Sequential edits to a nanobody against a HAD-IA family hydrolase

The target was a HAD-IA family hydrolase from Candidatus Aenigmatarchaeota archaeon, and the binder was a nanobody, numbered sequentially along the chain shown. All structures and binding outcomes described here were computed; none was measured in the laboratory.

Target sequence: MPSIRAIIFDFDGTFAPQTNRLHFLSFARAFERAGYKLTERELAPLMGVPQDEIVRTLLPSSDEQEVRDISAHKSAEYKKLIEHERIPKANIRTAETLKKRGFKVAISSGSYRWAITKLLPAHLMNDLITAESVHRPKPDPEILLKTAHDIHVHPEHCVYVGDSWRDCEAARRADMFFVGVLADLTADELVLAEPDMIIDRVSELLKIFKKAPQEVDS

Starting nanobody sequence: QVQLQESGGGLVQAGGSLRLSCAASGSFSSIKRAGWYRQAPGKEREQVAGILGRRSTDYADSVKGRFTISRDNDTVYLQMNSLKPEDTAVYYCAAELYFRGPDSRVEEYWGQGTQVTVSS

The two are predicted to dock like this:
Amino acid sequence: MPSIRAIIFDFDGTFAPQTNRLHFLSFARAFERAGYKLTERELAPLMGVPQDEIVRTLLPSSDEQEVRDISAHKSAEYKKLIEHERIPKANIRTAETLKKRGFKVAISSGSYRWAITKLLPAHLMNDLITAESVHRPKPDPEILLKTAHDIHVHPEHCVYVGDSWRDCEAARRADMFFVGVLADLTADELVLAEPDMIIDRVSELLKIFKKAPQEVDS
Amino acid sequence: QVQLQESGGGLVQAGGSLRLSCAASGSFSSIKRAGWYRQAPGKEREQVAGILGRRSTDYADSVKGRFTISRDNDTVYLQMNSLKPEDTAVYYCAAELYFRGPDSRVEEYWGQGTQVTVSS
Repeated sequence: MPSIRAIIFDFDGTFAPQTNRLHFLSFARAFERAGYKLTERELAPLMGVPQDEIVRTLLPSSDEQEVRDISAHKSAEYKKLIEHERIPKANIRTAETLKKRGFKVAISSGSYRWAITKLLPAHLMNDLITAESVHRPKPDPEILLKTAHDIHVHPEHCVYVGDSWRDCEAARRADMFFVGVLADLTADELVLAEPDMIIDRVSELLKIFKKAPQEVDS
Repeated sequence: QVQLQESGGGLVQAGGSLRLSCAASGSFSSIKRAGWYRQAPGKEREQVAGILGRRSTDYADSVKGRFTISRDNDTVYLQMNSLKPEDTAVYYCAAELYFRGPDSRVEEYWGQGTQVTVSS
């Protein structure tokens, strides 16, 4: 029977569940300053797409300078919004407990490193792979395969935990077991993508993954 | 209530094929992993095949290349080709089932078994 040895987390909407809302607020403020009203319904299907592409898709014009201006404003607003944010203590304890149970734990995220390290305690994860380290965004499996390689665990022994359909598809292409977390903006499309499991909170992983194997049967 | 029900066993000549099915029913949310086990008279029960989620599989060395485990929704299959007399056993389905909700948990369930007899 295949054994699980590693738990890999997406960051936004997953390990940091509140950041999906903050991404919406920062986009909404940036578009409002430019004279446009942005709704959750318009943003939701684009969660996980690269930031400039989101802006380009939602902007009625083809003006690349306006795309860059709105994108820069979104980043500035997001920096303000996350200044006082904290990852839920239950999620930190979950990662710590999984490590005590013998699992390797890692972050594999389409977000930039600076945003993640602002919130993530130092030394919590065995590895952190971010947007800067890859060429293709999810649903391409590149970031997941790089993470598995860096932690020295074959993808079939990895679990990917994420909140979006793009996370689910990336895990599928990487041959990883996928656990979907219900989150703001992403839950409806996630359910349609048919994850291997669905959970409401990251801490439920402690009920699912109790002990990493001490020996690997050949 | 949860139940695993095996079917597809029987008598077959050596070199033949059988397909076992295991239907999981009840109020669980998903199958985390499932497996096929066998026990011949006087022997200990052994795992012959396992599947994690929908795609990640492994096999005992004695059946590699001849047996294939697969899954379609809540039914788990074992395709057994090139059967040998030493494959004669009672075959059991087992699964770890996830129950989502306020009291989420993973629990292991077993079927009653199905006899496979391979004659020479």

The first mutant, K32F + P102S, showed far better predicted binding to the target than the starting sequence, and it became the parent sequence for what followed. Lys32, in CDR1, had lain against the target's Met197, Ile208 and Phe209 and hydrogen-bonded to the backbone of Ile208. Phe32 gave up that bond but kept all three neighbours and added Ile4 and Phe177. A plausible reason is that an uncharged aromatic ring suited this largely nonpolar patch better than a lysine did. Residue 102, in CDR3, had no lasting contact with the target either before or after the edit, so its share of the gain could not be determined.

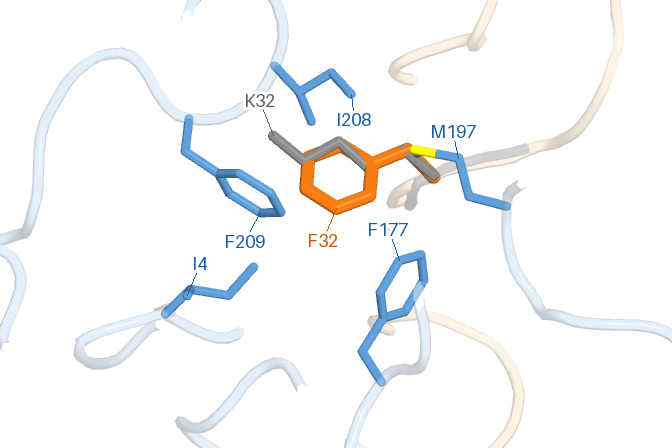
Close-up of K32F, with the old side chain in gray, the new one in orange and the target's Ile4, Phe177, Met197, Ile208 and Phe209 in blue. Dashes in these pictures mark polar contacts in a single prediction; the text follows the consensus of the predictions, so the two can differ.

The next mutant combined F32Y + G35M, and the prediction was plain: it bound the target far worse, so the parent sequence was retained. Tyr32 still touched the target's Phe177, Met197, Ile208 and Phe209, but contact with Ile4 was lost. Met35 replaced a glycine that had made only marginal contact with Met1 and now pressed against that residue. Tyrosine's added hydroxyl may have been unwelcome in a nonpolar pocket, although the extra bulk at position 35 could equally have contributed.

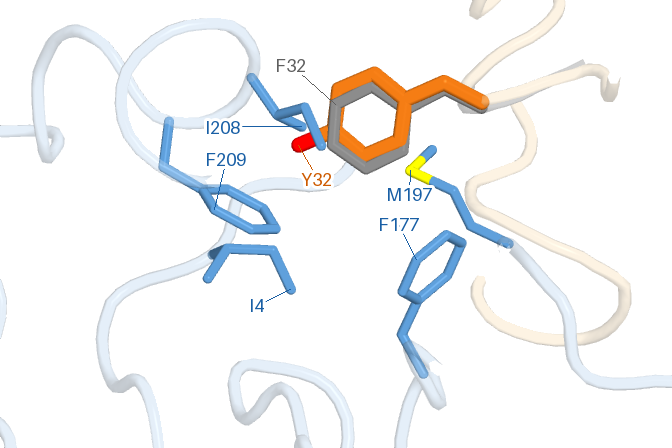
Close-up of F32Y beside the target's Ile4, Phe177, Met197, Ile208 and Phe209.

F32T + A94D was examined next, and the predicted call was a large reduction in binding; the parent sequence stood. Phe32 had been in contact with five target residues, Ile4, Phe177, Met197, Ile208 and Phe209, whereas Ala94, in CDR3, had only grazed Met1. The mutant could not be modelled reliably enough to assign contacts to either new side chain. Threonine is much smaller than phenylalanine and partly polar, so it probably could not fill the same space, but the new charge at position 94 was not tested separately.

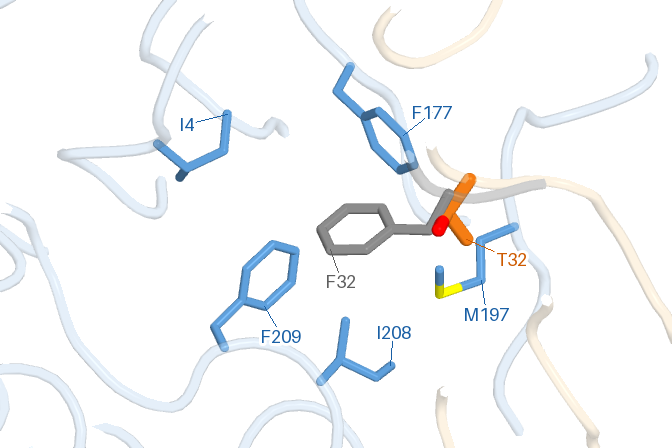
Close-up of F32T beside the target's Ile4, Phe177, Met197, Ile208 and Phe209.

For R33A + S56G the predicted call was far worse, and neither edit was carried forward. In the parent sequence, the side chain of Arg33 (CDR1) rested on the target's Met1 and hydrogen-bonded to the backbone of Pro2, while that of Ser56 (CDR2) hydrogen-bonded to the backbone of Glu156. Ala33 kept only the Met1 contact, and Gly56 made only slight contact with Pro2. The loss of two polar side chains, and of the hydrogen bonds they made, probably explains the decline, though not how much each edit contributed.

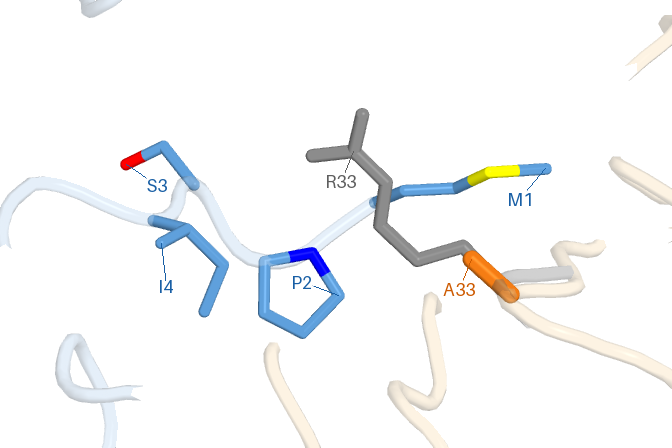
Close-up of R33A beside the target's Met1, Pro2, Ser3 and Ile4.

The mutant S56E + Y98W was built from the same parent sequence and was predicted to be neither a stronger nor a weaker binder; the parent sequence was kept. Tyr98, in CDR3, had touched the target's Met197, Ile198 and Ile208 and hydrogen-bonded to the backbone of Ile198. Trp98 preserved that bond and the contacts with Met197 and Ile208, and exchanged Ile198 for Ile199 and Glu204. Glu56, by contrast, lost the serine's hydrogen bond to Glu156 and found no stable partner. Another large aromatic side chain appeared tolerable at position 98, but opposing effects of the two edits could also have cancelled.

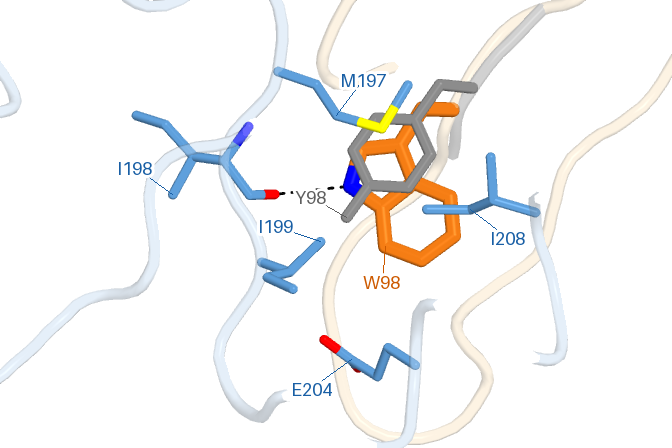
Close-up of Y98W beside the target's Met197, Ile198, Ile199, Glu204 and Ile208.

Carrying G50A + S104N, the binder formed an interaction with the target that was predicted to be far weaker than that of the parent sequence, which therefore remained in place. Ala50, in CDR2, made firmer contact with the target's Met1 and Pro2 than glycine had, but the neighbouring Asp58 lost its contacts with the same two residues. In CDR3, Asn104 reproduced the hydrogen bond and close contact that Ser104 had made with Glu204. The added methyl group at position 50 may have displaced Asp58; the contacts at position 104 offered no explanation.

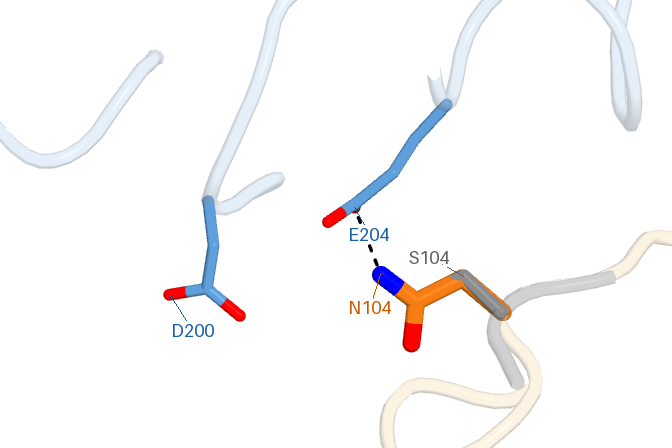
Close-up of S104N beside the target's Asp200 and Glu204.

The mutant G53D + S104D showed far poorer predicted binding to the target, and the parent sequence was again retained. Gly53, in CDR2, had only brushed the target's Phe177, and Asp53 made no lasting contact. Ser104 had donated or accepted a hydrogen bond with Glu204, but Asp104 lost it and sat close to both Asp200 and Glu204. Repulsion between these negative charges is a likely cause of the loss, although the second new aspartate, at position 53, may also have been harmful.

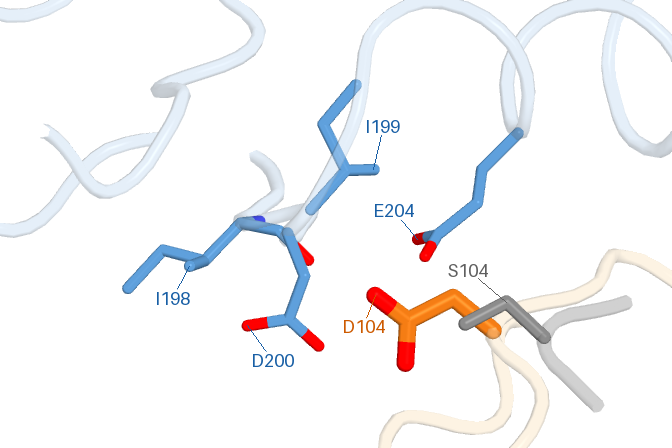
Close-up of S104D beside the target's Ile198, Ile199, Asp200 and Glu204.

With E96N + S104A, the position was similarly clear: the mutant was predicted to bind the target far worse and was set aside. Glu96, in CDR3, had lain against the target's Met1, a contact that Asn96 did not make. Ala104 still touched Glu204 but could no longer hydrogen-bond to it through its side chain. Tyr98 gained a hydrogen bond to Glu204 but lost its bond to the backbone of Ile198, and the binder's Asp103 lost its salt bridge with Lys207. The removal of polar side-chain groups at position 104 probably mattered, but the two edits could not be separated.

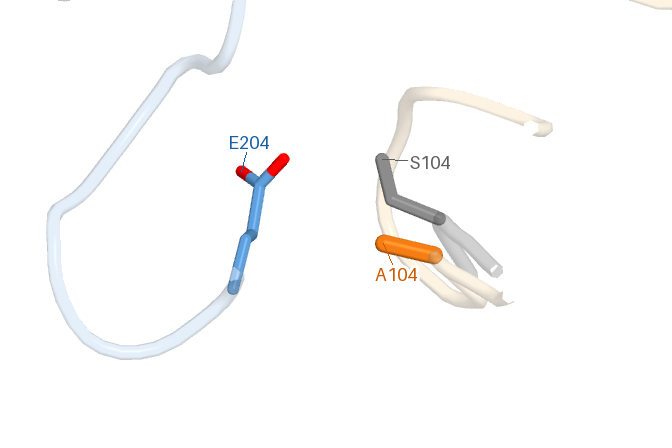
Close-up of S104A beside the target's Glu204.

S56F + E96I was considered next, with a predicted reduction in binding that was clear but not among the largest; the parent sequence did not change. Phe56 exchanged the serine's hydrogen bond to the backbone of Glu156 for broad contact with the target's Pro2, Asp175, Met176 and Phe177. Ile96 lost the contact that Glu96 had made with Met1, and the framework residue Gln47 lost its hydrogen bond to the backbone of Met1. The additional contact around Phe56 evidently did not compensate for the losses elsewhere in the model.

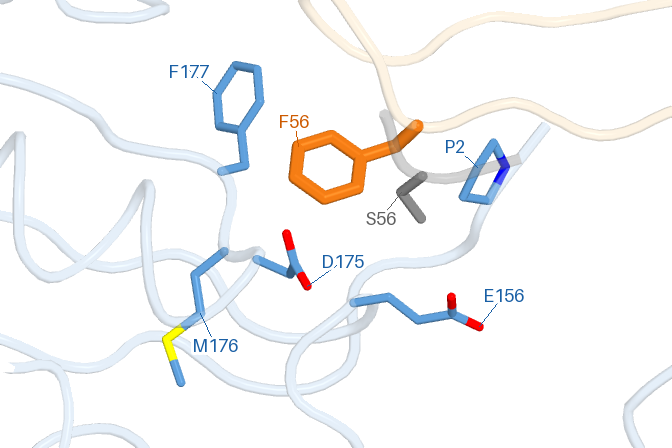
Close-up of S56F beside the target's Pro2, Glu156, Asp175, Met176 and Phe177.

For F32V + R33N, the predicted call was far worse, and both edits were dropped. Val32 touched only the target's Met197 and Ile208, having lost Ile4, Phe177 and Phe209. Asn33 remained against Met1 but lost arginine's hydrogen bond to the backbone of Pro2. Valine is nonpolar, as phenylalanine is, so its smaller size is the more likely problem at position 32. The shorter, uncharged side chain at position 33 may have added to the loss.

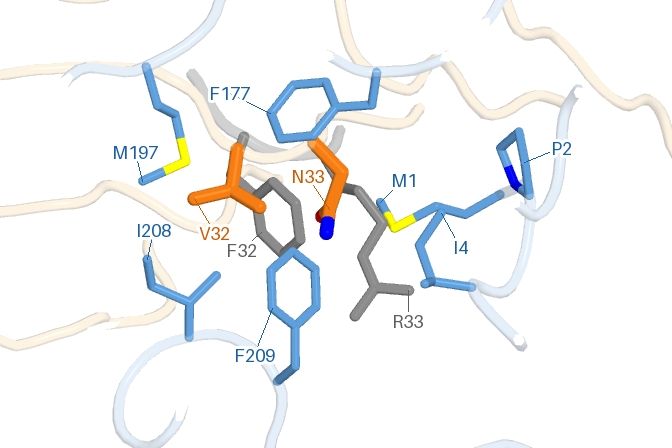
Close-up of F32V and R33N beside the target's Met1, Pro2, Ile4, Phe177, Met197, Ile208 and Phe209.

The mutant R33L + L52P was made from the unchanged parent sequence and was predicted to be by far the weaker binder of the two. Leu33 moved from the target's Met1 to Pro2 and, being nonpolar, could not form the hydrogen bond that Arg33 had made. Leu52, in CDR2, had touched Pro2, Ile4 and Phe177, whereas Pro52 retained only Pro2. The loss of nonpolar contact at position 52 and of a polar group at position 33 both fit the outcome. The parent sequence was kept.

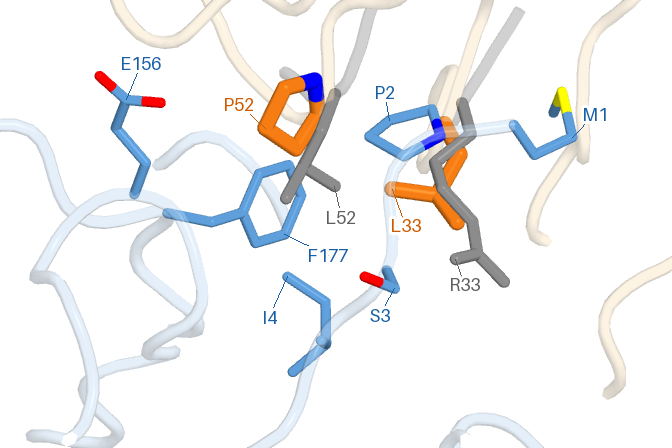
Close-up of L52P and R33L beside the target's Met1, Pro2, Ser3, Ile4, Glu156 and Phe177.

Carrying S56G + Y98I, the binder was predicted to interact with the target far more weakly than the parent sequence did, and it was not adopted. Neither Gly56 nor Ile98 could be placed with confidence, so no new contacts could be compared with the old. Ser56 had hydrogen-bonded to the backbone of Glu156, and Tyr98 had combined nonpolar contact with a hydrogen bond to the backbone of Ile198. Neither glycine nor isoleucine has a side chain able to form such bonds, which may account for part of the loss.

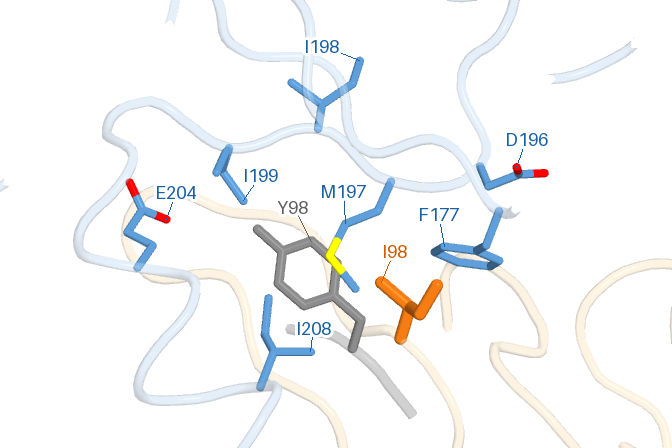
Close-up of Y98I beside the target's Phe177, Asp196, Met197, Ile198, Ile199, Glu204 and Ile208.

The mutant T57M + Y98H showed improved predicted binding to the target, a plain gain, and it replaced the parent sequence. His98 kept the contacts with the target's Met197 and Ile208 but lost both the contact with Ile198 and the hydrogen bond to its backbone. Met57, in CDR2, made as little contact with Pro2 as Thr57 had. These contacts did not explain the improvement. They showed only that a smaller, polar aromatic ring could be accommodated at position 98.

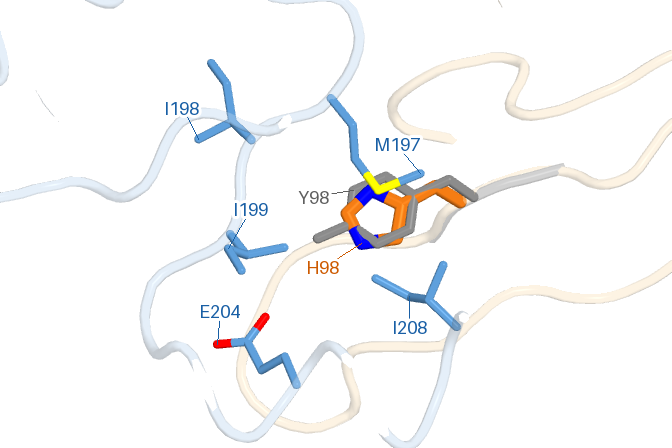
Close-up of Y98H beside the target's Met197, Ile198, Ile199, Glu204 and Ile208.

From this new parent sequence came R33A + V106I, for which the predicted result was much worse binding; the new parent sequence was retained. Ala33 again touched the target's Met1 without the hydrogen bond to the backbone of Pro2. Ile106, in CDR3, met Ile208 just as Val106 had. The binder's Arg54 gained a salt bridge with Asp196, while Ser56 lost its hydrogen bond to Glu156 and Glu96 its contact with Met1. The missing polar group at position 33 is a reasonable explanation, but an effect of the bulkier Ile106 was not excluded.

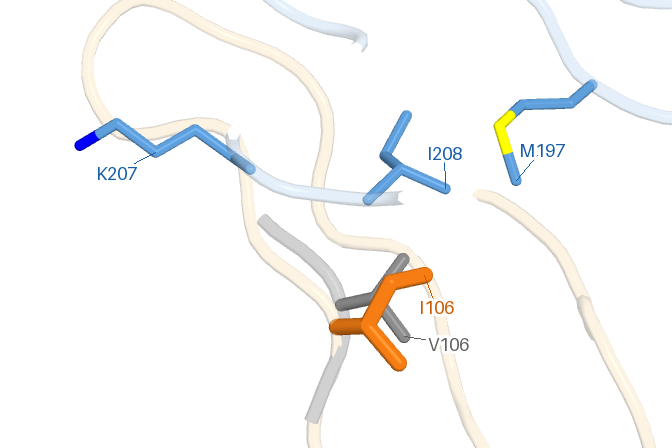
Close-up of V106I beside the target's Met197, Lys207 and Ile208.

Looking next at F32M + G53A, the predicted call was reduced binding, a clear loss but not an extreme one, and the parent sequence was unchanged. Met32 kept the target's Phe177, Met197, Ile208 and Phe209 within reach but not Ile4. Ala53 made firmer contact with Phe177 than glycine had. Methionine is large and nonpolar but lacks an aromatic ring, which may be why it did not fully replace phenylalanine; the methyl group added at position 53 remained a second possible cause.

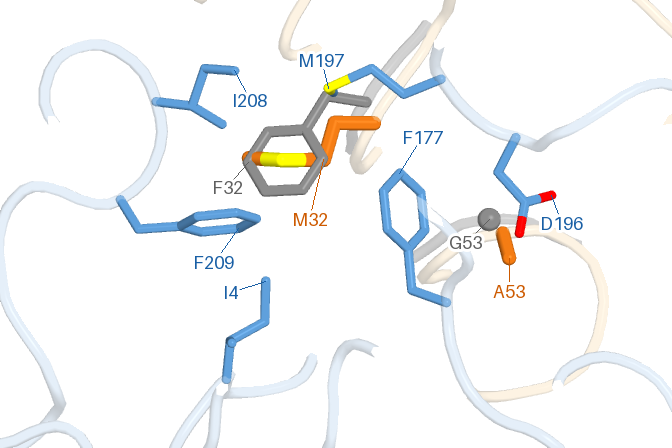
Close-up of F32M and G53A beside the target's Ile4, Phe177, Asp196, Met197, Ile208 and Phe209.

For G53A + R100Y the predicted call was worse, again a plain loss, and the edits were not kept. Arg100, in CDR3, had touched the target's Ile198 and formed a salt bridge with Asp200. Tyr100 touched Ile198, Ile199 and Asp200 and replaced the salt bridge with a hydrogen bond. Ala53 again pressed on Phe177, while Ser56 lost its hydrogen bond to Glu156. The loss of a positive charge opposite Asp200 probably outweighed the wider contact, although Ala53 may have shared in the effect.

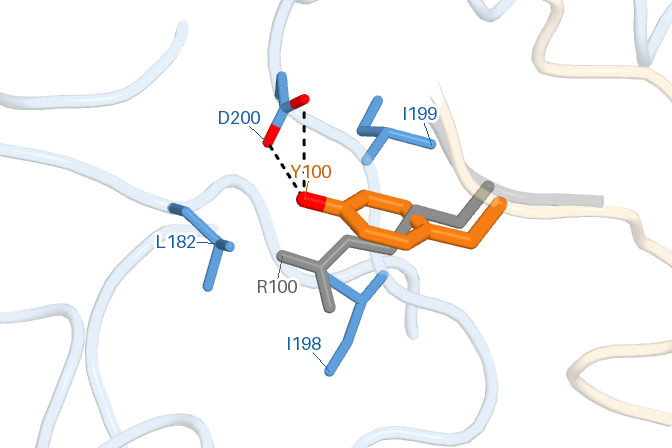
Close-up of R100Y beside the target's Leu182, Ile198, Ile199 and Asp200.

The best design overall was therefore the T57M + Y98H mutant, which also carried K32F + P102S. It was predicted to bind far better than the starting sequence.

Final nanobody sequence: QVQLQESGGGLVQAGGSLRLSCAASGSFSSIFRAGWYRQAPGKEREQVAGILGRRSMDYADSVKGRFTISRDNDTVYLQMNSLKPEDTAVYYCAAELHFRGSDSRVEEYWGQGTQVTVSS

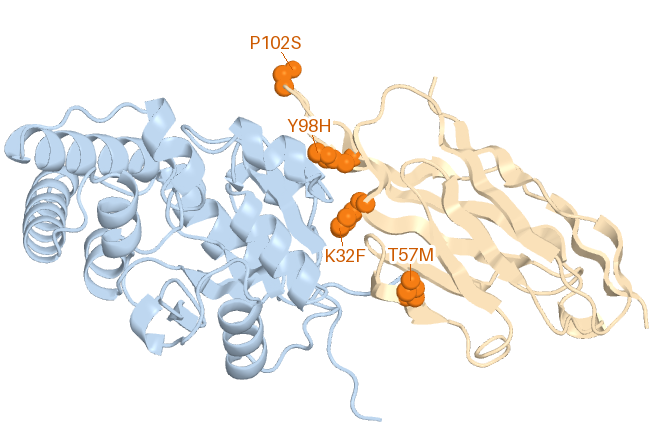
The whole final complex, with the target in pale blue, the binder in pale orange and the side chains that differ from the start as orange spheres.

Taken together, the predictions favored a binder that met this target with a nonpolar centre and well-placed polar groups around it. At position 32 they favored phenylalanine, against the target's Ile4, Phe177, Met197, Ile208 and Phe209; lysine, tyrosine, threonine, valine and methionine all fared worse, though always alongside a second edit. At position 33 they favored arginine, which could bond to the backbone of Pro2; every mutant that lost it was far weaker. Leu52 appeared worth keeping for its nonpolar contacts, on the evidence of one paired edit. Position 98 accepted histidine and perhaps tryptophan, while isoleucine accompanied a large loss, so an aromatic side chain seemed the safer choice.

Around the target's acidic Asp200 and Glu204, the predictions favored Arg100 and a small, uncharged, polar Ser104, and a negative charge at position 104 was best avoided. Ser56 and Glu96 also seemed worth retaining, with less certainty, as did glycine at positions 50 and 53, where every substitution accompanied a loss. Added contact alone was a poor guide: several mutants gained neighbours and were still predicted to bind less well.